Changing a nanobody against a bacterial cytochrome C

The surface this nanobody covers combines helices and loops, with nonpolar side chains lying among charged ones. It belongs to cytochrome C from a Vulcanimicrobiota bacterium, and the sequence here may be a single domain of that protein. All structures and binding outcomes are computed, and none is measured.

Target sequence: MLLSLSSLPALILGAPGATRAAASRADAGAVVRGRYLVLIGNCNDCHTPGWRDSDGTLPQSQWLTGNRIGFRGAWGTSYPANLRLEFQMLGEDQWAIAIRTRGGHPPMPWHDLRVLTPADRHAIYAFIKSLGGAGVPAPAALPPWREPATPYIETRPRNPSSAS

Starting binder: EVQLVESGGGTVQPGGSLRLSCEVSGTIIDFEQLGWDRQAPGKQRELVATIRLLGVIEYADSVKGRFAISRDKDKNTVYLEMNNLKPEDTAVYYCDVIPGFQIFGPGPFSWGQGTQVTVSS

The predicted pose of the binder on its target:
């Protein structure tokens, strides 16, 4: 009746490579899960230039290359990192530790990331790693005393202006 | 906790050269950004040079071609070679660091006490 299940790639089981095939299926499952978590976690909103303007339709080849629009506050100016490049250097242990222990600046939602399960932390890492390296590093962070020469979003609430 | 110790400042005549050093110690995973700022009397602090984890090097326009930043990973030390010095280069020079990876955002900039560079005839 339905041939869609029979059209799945057959994995060879029961041979000397059965353990590798099972590990390959587990990795693929983590990558699929990680993609979903990256989408609903809004990682693309900041780390993928043009994501919102495209209404979320940019091809995956353009995902997570960082952004040149800064976020400015009392800490200075920060830029959404090029995750494609940084995950080529970032180890999974470093990722897991940082997620559990790191605070940071708006708008990065460290408090939400801290509640990820170990499986979901792994899934996000596996997905981003699977994308490979692309693009150039995002701009360097600036200290509070240096105003950016490029566009930035002010993160502090502003009172409405009543006069000029 | 990151500690930075600058050295190599001094007084030099115009056209002279100096080499600044900054030893970085403390517990961190790696450094996203290492760099040099300076502050002349009565002026705002300005960026001089940076070197990033991913290898990008940037210079202020006023020092490009005269200054060179480098890093010795084995000694955890960053250097600033300053050549063809001008009176306008007179300032306190600060080493600074942003630990970790950029994905984790900047922590507080860490910087040392500074080293004085004076260019006078």
């Amino acid at each position: 009746m339905l041939l869609s299940l029979s059209s799945l790639p057959a994995l060879i089981l029961g041979a000397p490579g059965a353990t590798r095939a099972a590990a390959s299926r587990a990795d693929a499952g983590a990558v699929v899960r990680g993609r979903y978590l990256v989408l609903i976690g809004n990682c693309n909103d900041c780390h993928t230039p043009g994501w919102r303007d495209s209404d979320g339709t940019l091809p995956q080849s353009q995902w997570l290359t960082g952004n040149r629009i800064g976020f400015r506050g009392a800490w200075g100016t920060s830029y959404p990192a090029n995750l494609r490049l940084e995950f080529q250097m970032l180890g999974e242990d470093q990722w897991a530790i940082a997620i559990r222990t790191r605070g940071g600046h708006p708008p990065m939602p460290w408090h939400d990331l801290r509640v990820l399960t170990p499986a979901d932390r792994h899934a996000i890492y596996a997905f981003i790693k699977s994308l490979g390296g692309a693009g150039v590093p995002a701009p360097a962070a600036l200290p509070p005393w240096r105003e950016p020469a490029t566009p930035y979003i002010e993160t502090r609430p502003r009172n409405p202006s009543s006069a000029s | 906790e990151v500690q930075l110790v600058e050295s190599g400042g001094g007084t030099v005549q115009p056209g002279g050269s100096l080499r600044l050093s900054c030893e970085v110690s403390g517990t961190i995973i790696d450094f996203e950004q290492l760099g040099w700022d300076r502050q002349a009397p009565g002026k705002q602090r300005e960026l001089v040079a940076t070197i990033r984890l991913l290898g990008v090097i940037e210079y202020a326009d006023s020092v490009k071609g005269r200054f060179a930043i480098s890093r010795d990973k084995d000694k955890n030390t960053v250097y600033l070679e300053m050549n063809n010095l001008k009176p306008e280069d007179t300032a306190v020079y600060y080493c600074d660091v942003i630990p970790g990876f950029q994905i984790f955002g900047p922590g507080p900039f860490s910087w040392g006490q500074g080293t004085q560079v004076t260019v006078s005839s």

Numbering runs sequentially along each chain and follows no antibody scheme. Changes are always in the binder, whose variable loops are CDR1, CDR2 and CDR3. Each variant is built on and compared with the reference, the best design so far, which stays in place unless a replacement is stated.

Variant 1. Do Ile29Gly in CDR1 and Arg52Pro and Leu54Thr in CDR2 make the binder less effective? Result: Yes, far less effective, by prediction. In the reference, Ile29 rests on target Gln94, Arg52 hydrogen-bonds to the backbone of target Ala138, and Leu54 lies against target Leu85, Met89 and Pro137. The variant cannot be placed with confidence. Losing nonpolar bulk and a hydrogen-bond donor could both matter, but their effects cannot be separated.

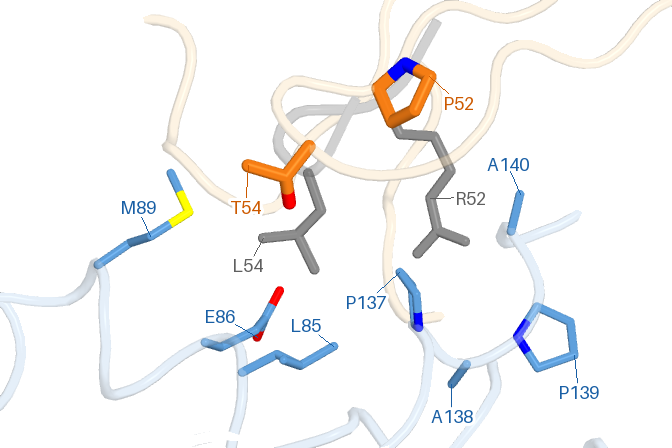
Leu54Thr and Arg52Pro laid onto the reference pose near target Met89, Pro137 and Ala138, with old side chains gray, new ones orange and target residues blue. Throughout, dashed lines are the polar contacts of just the one model drawn; the description keeps to bonds found in a majority of the models.

Variant 2. Sorry to bother you, but are Leu53Trp in CDR2 and Gln102Glu and Pro106Gly in CDR3 favourable for binding? Result: Yes, highly favourable in the prediction. Leu53 touches only target Met89, whereas the broad tryptophan ring also covers target Glu86 and Leu90. Glu102 gives up glutamine's hydrogen bonds to target Glu86 and Pro139 and sits near the like charge of Glu86. Gly106 only grazes target Ser78 and His105, where proline fits closely. The added ring surface is a plausible source of the gain, though it is not tested alone. All three changes enter the reference.

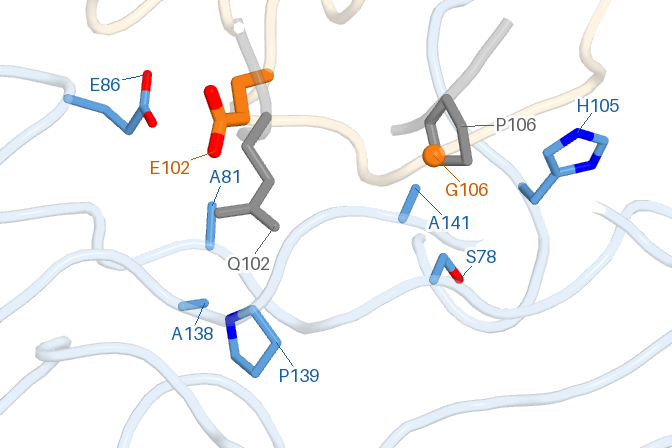
Gln102Glu and Pro106Gly with target Ser78, Glu86, His105 and Pro139.

Variant 3. Would I regret ordering Val56Leu in CDR2 with Glu102Gly and Phe104Leu in CDR3? Result: Probably; predicted binding gets worse. Phe104 nestles among target Trp95, Ala98, Ile99, Met108 and Leu113, while leucine finds no lasting contact. Leu56 loses valine's light touch on target Pro137, and Gly102 trades contact with target Glu86 for a brush with target Arg102. No single change can be blamed.

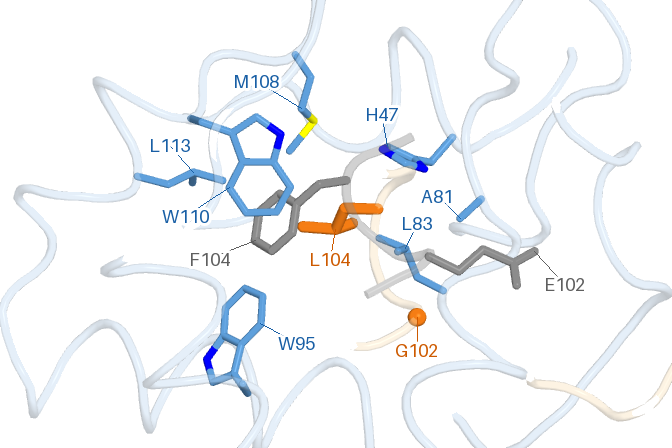
Phe104Leu and Glu102Gly with target Trp95, Met108 and Leu113.

Variant 4. Is the Phe101His variant, changed in CDR3, a weaker or stronger partner? Result: Much weaker, the prediction suggests. Phenylalanine lies against target Leu90, Gln94 and Ala98, but histidine hardly reaches target Thr101. The binder shifts, and its Trp53 leaves target Met89. A smaller, more polar ring seems a poor match for this helical face.

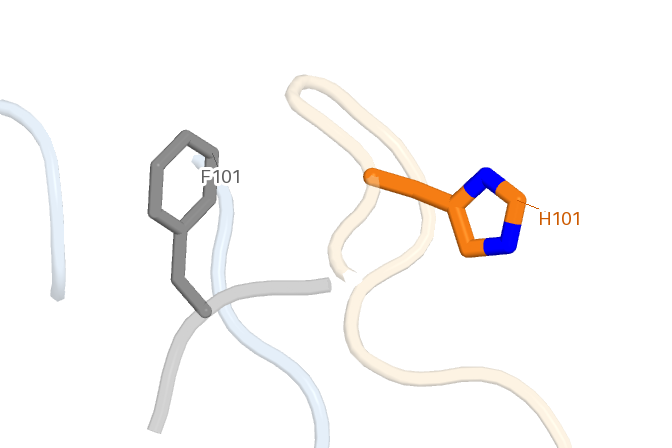
Phe101His, with the reference binder laid onto the new pose and no target residue close enough to draw.

Variant 5. Can you tell me if Leu54Ile in CDR2 compromises binding? Result: It doesn't; it strengthens predicted binding. Isoleucine keeps leucine's contacts with target Glu86, Met89 and Pro137 and drops the one with target Leu85. Branching nearer the backbone may suit the loop's shape, but the contacts do not explain the gain. Ile54 joins the reference.

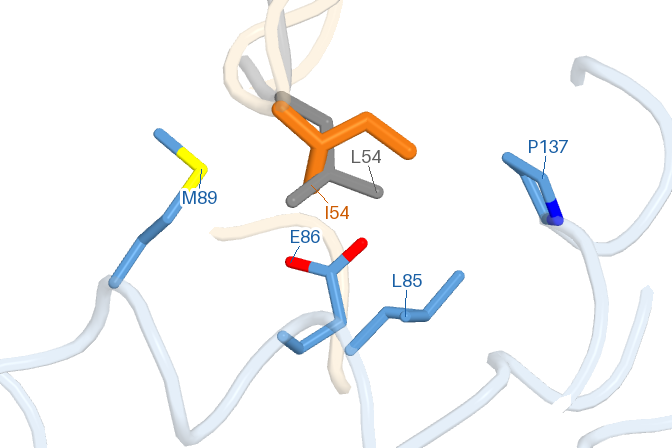
Leu54Ile with target Leu85, Glu86, Met89 and Pro137.

Variant 6. What happens to affinity with Trp53Lys in CDR2 and Phe101Leu and Ile103Gln in CDR3? Result: Predicted affinity falls steeply. In the reference all three binder residues meet target Leu90, and Ile103 also reaches target Leu83, Glu86, Phe87 and Trp95. No reliable pose emerges for the variant. Together the changes probably strip too much nonpolar surface from the helical patch.

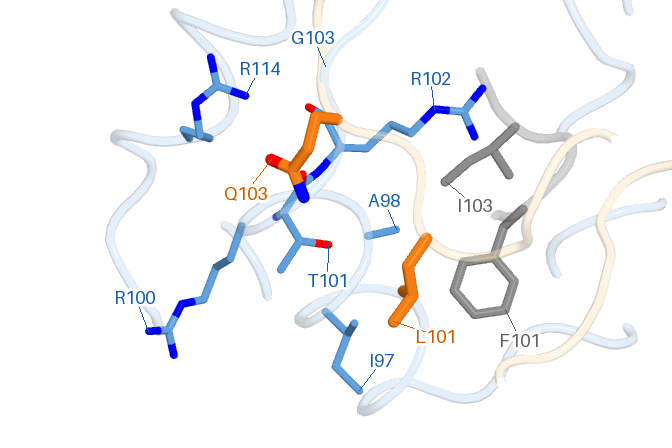
Ile103Gln and Phe101Leu laid onto the reference pose near target Ile97, Ala98 and Arg102.

Variant 7. Do Gln33Glu in CDR1, Arg52Gln in CDR2 and Gly100Thr in CDR3 render the binder less effective? Result: Yes, it is computed to be far less effective. Gln33 and Arg52 hydrogen-bond to the target backbone at Ala141 and Ala138 respectively, while Gly100 skims target Arg102. The variant's position is too uncertain to show new contacts. Glutamate cannot donate a hydrogen bond and glutamine has less reach than arginine, so the hold on this target loop may suffer, though no change is isolated.

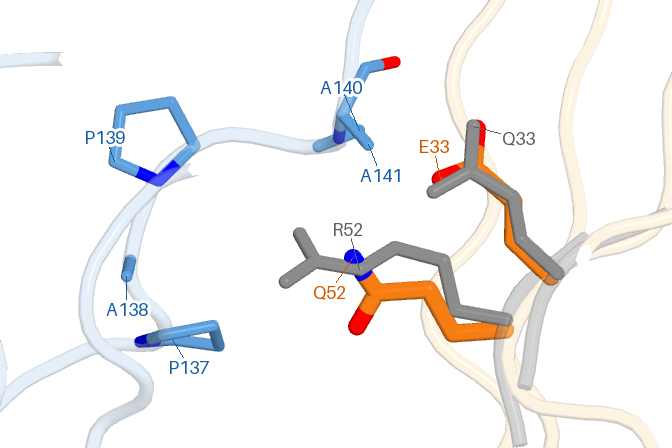
Arg52Gln and Gln33Glu laid onto the reference pose beside target Ala138, Ala140 and Ala141.

Variant 8. If you don't mind my asking, is Phe101His favourable now that the reference carries Ile54? Result: No, it is predicted to be very unfavourable. Histidine settles against target Thr101 in place of phenylalanine's contacts with target Leu90, Gln94 and Ala98. The pose moves again, and binder Ile103 loses target Leu83. The repeat supports a preference for a nonpolar ring here.

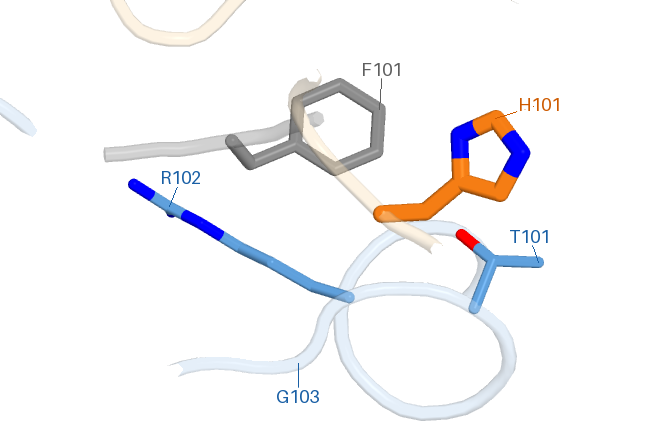
Phe101His near target Thr101, Arg102 and Gly103, with the reference binder laid onto the new pose.

Variant 9. Are Gly100Phe, Phe104Lys and Gly106Ser, all in CDR3, something I'd regret ordering? Result: Not really; predicted binding is about the same. Lys104 loses phenylalanine's contacts with target Ala98, Arg102 and Trp110, and Ser106 lacks even glycine's faint ones. In the shifted pose, however, Phe100 reaches target Leu90 and forms a backbone hydrogen bond with target Arg102, which Gly100 only skims. Gains may be offsetting losses, so the changes need not be individually harmless.

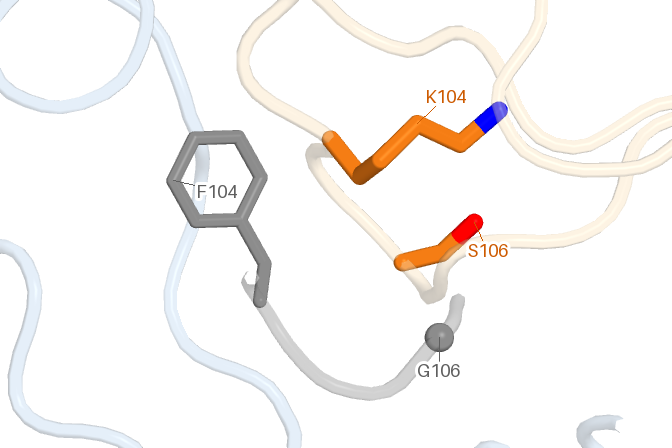
Phe104Lys and Gly106Ser, with the reference binder laid onto the new pose and no target residue within drawing range.

Variant 10. Does Phe104Asp in CDR3 give a weaker or stronger partner? Result: Far weaker, as modelled. Aspartate holds none of the ring's contacts with target Ala98, Arg102 and Trp110. The binder moves, pulling its Trp53 off target Glu86 and Met89. A short, negatively charged side chain is probably costly to bury on this largely nonpolar surface.

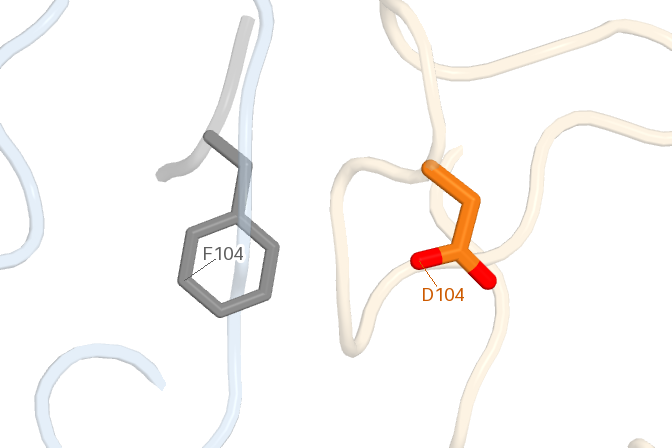
Phe104Asp, with the reference binder laid onto the new pose and no target residue near enough to show.

Variant 11. Is binding compromised by Val56Met in CDR2? Result: Yes, predicted binding is compromised. Both side chains rest on target Pro137, so the longer, more flexible methionine finds no additional partner. Contacts also reshuffle in CDR3, where binder Ile103 loses target Glu86. Compact valine may fit more economically, but the contacts offer no clear explanation.

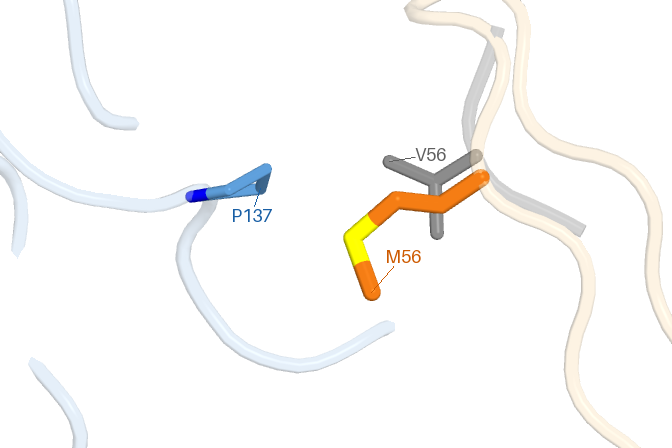
Val56Met beside target Pro137.

Variant 12. What happens to affinity when Gln33Leu is introduced into CDR1? Result: Computed affinity falls sharply. Leucine lies against target Ala140 and Ala141 but cannot make glutamine's hydrogen bond to the Ala141 backbone. Binder Val56 also loses target Pro137, and binder Ile103 loses target Leu90. The exposed target backbone seems to need a polar partner more than extra nonpolar contact.

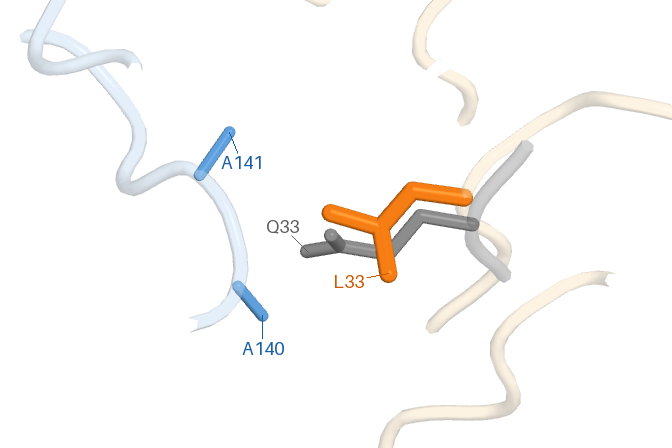
Gln33Leu with target Ala140 and Ala141.

Variant 13. Does Ile103Lys in CDR3 make the binder less effective? Result: Yes, much less effective in the prediction. Isoleucine sits among target Leu83, Glu86, Phe87, Leu90 and Trp95, whereas lysine makes no stable contact, even with the oppositely charged Glu86. The pose shifts and binder Trp53 loses target Glu86 and Met89. This mostly hydrophobic pocket appears to reject a charge.

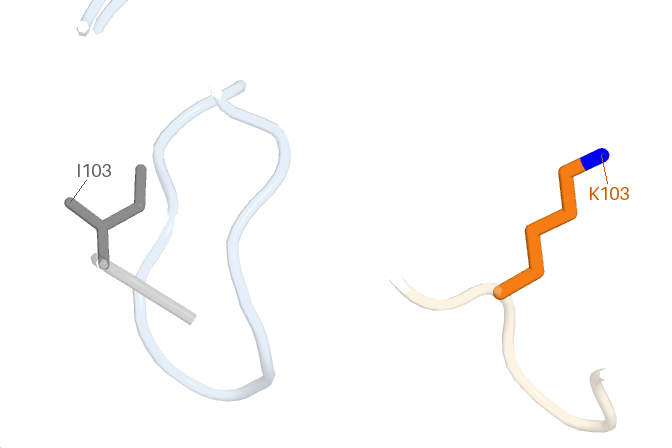
Ile103Lys, with the reference binder laid onto the new pose and no target residue close enough to appear.

Variant 14. Forgive me for asking, but is Glu32Asn in CDR1 a favourable change? Result: Yes, it is predicted to be favourable. Glutamate forms a salt bridge with target Arg102, while neutral asparagine has no consistent target contact. Its binder neighbours gain some, Phe31 with target Gln94 and Gln33 with target Ala140 and Ala141, although binder Phe101 loses target Leu90 and Gln94. Perhaps a better-seated CDR1 outweighs the salt bridge. Asn32 is carried into the reference.

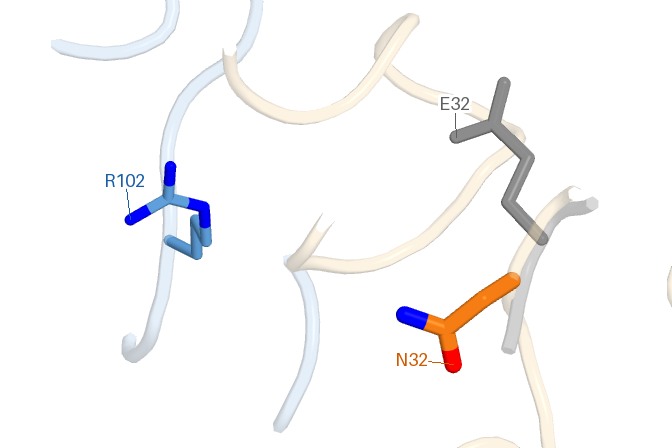
Glu32Asn beside target Arg102.

Variant 15. Is Glu102Lys in CDR3 something I'd regret ordering? Result: Probably; predicted binding gets much worse. Glutamate lies near the like charge of target Glu86, so reversing it looks attractive. Yet lysine forms no salt bridge and merely brushes target Gln94, while binder Trp53 loses its hydrogen bond to target Glu86 and binder Ile54 leaves target Pro137. Simple charge pairing does not explain this outcome.

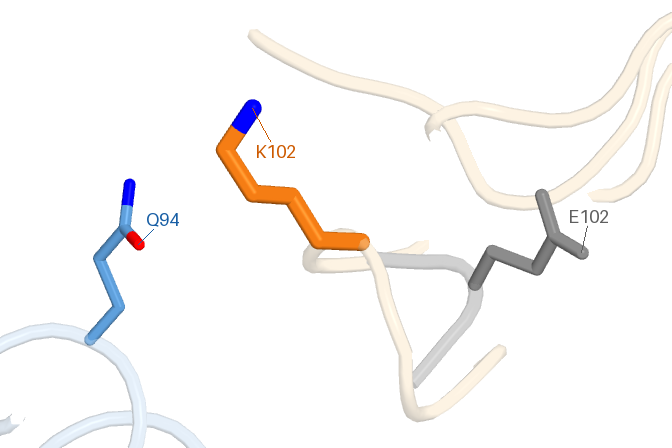
Glu102Lys near target Gln94, with the reference binder laid onto the new pose.

Variant 16. Is the Gly106Ala variant, changed in CDR3, a weaker or stronger partner? Result: Weaker, by prediction. Glycine makes a backbone hydrogen bond with target His105; alanine instead leans on target Gly103. Binder Ile103 also loses target Leu83 and Phe87. In this reference, even an added methyl group may nudge the loop out of position.

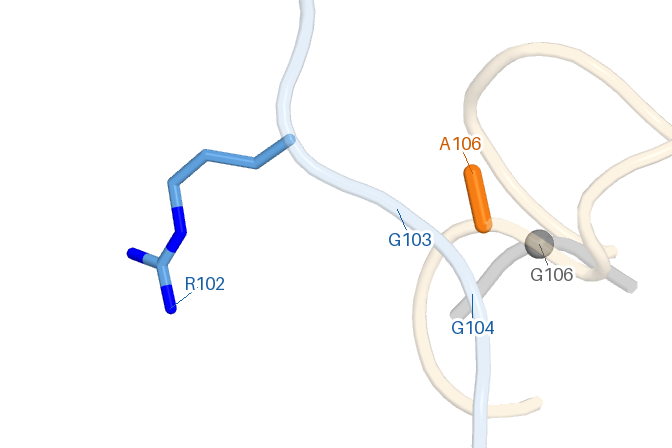
Gly106Ala with target Arg102, Gly103 and Gly104.

Variant 17. Tell me, do Ile103Leu, Gly107Lys and Phe109Tyr in CDR3 compromise binding? Result: Yes, predicted binding is badly compromised. The pose shifts, and Leu103 only grazes target Gly103, leaving isoleucine's place by target Leu83, Glu86 and Phe87. Lys107 loses glycine's faint contacts with target Gly103 and His105. Position 109 slides from target Ala141, Leu142 and Pro143 toward target Pro144 and Trp145, and tyrosine hydrogen-bonds to the latter. That bond apparently cannot repay the losses, whichever change causes them.

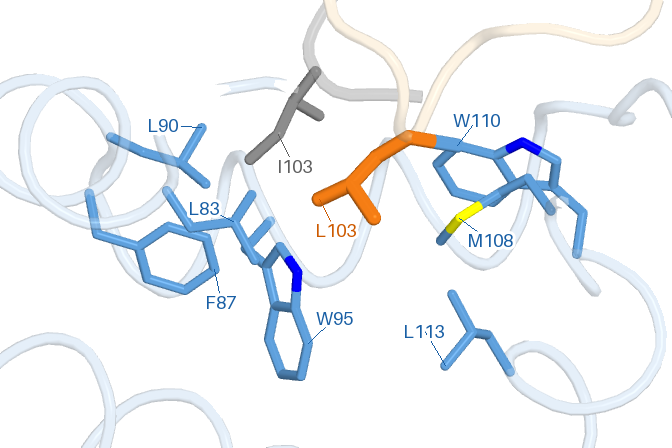
Ile103Leu with target Leu83, Phe87, Leu90 and Trp95.

Variant 18. What happens to affinity when Phe104Val is introduced into CDR3? Result: Predicted affinity holds about steady. Valine keeps target Ala98 but loses the ring's contacts with target Trp95, Ile99, Met108 and Leu113, while binder Phe31 gains target Leu90. Despite its broad reach, the ring appears dispensable when a small nonpolar residue takes its place.

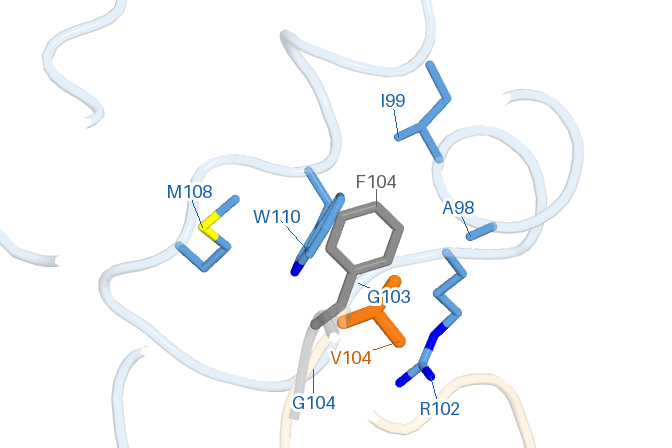
Phe104Val with target Ala98, Ile99 and Met108.

The best design overall is variant 14, carrying Glu32Asn, Leu53Trp, Leu54Ile, Gln102Glu and Pro106Gly. It is predicted to bind far better than the starting binder, and its interface is modelled with confidence.

Final binder: EVQLVESGGGTVQPGGSLRLSCEVSGTIIDFNQLGWDRQAPGKQRELVATIRWIGVIEYADSVKGRFAISRDKDKNTVYLEMNNLKPEDTAVYYCDVIPGFEIFGGGPFSWGQGTQVTVSS

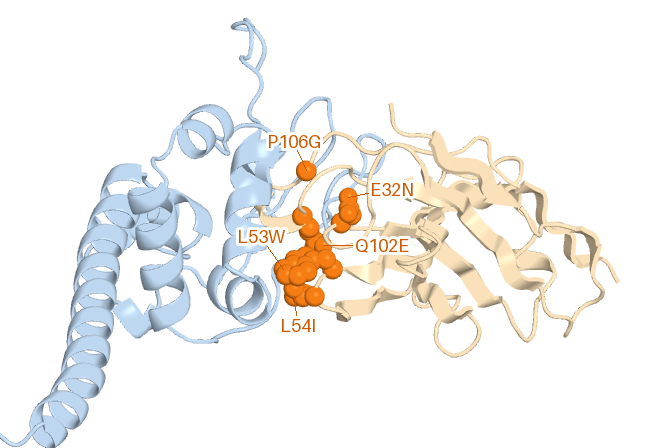
The whole final complex, with the target pale blue, the binder pale orange and side chains that differ from the start as orange spheres.

What does this target want from a binder? On its helices, the predictions favour nonpolar side chains: binder Ile103 against target Leu83 and Phe87, and binder Phe101 against target Ile97 and Ala98. Binder Trp53, though never tested alone, and Ile54 cover target Glu86 and Met89. Binder position 104 accepts phenylalanine or valine.

Along the target loop from Pro137 to Trp145, the predictions favour hydrogen-bond donors at binder Gln33 and, less certainly, Arg52, with compact Val56 beside target Pro137. Binder Phe109 and the framework residues Leu47 and Trp111 cover the far end, although their individual contributions are untested. Asparagine is preferred to glutamate at binder position 32, and glycine to alanine at 106.

The predictions argue against leucine at binder position 33, methionine at 56, histidine at 101, lysine at 102 or 103, and aspartate at 104. They also caution against judging by charge pairs alone, since the best design gives up a salt bridge and keeps binder Glu102 close to target Glu86.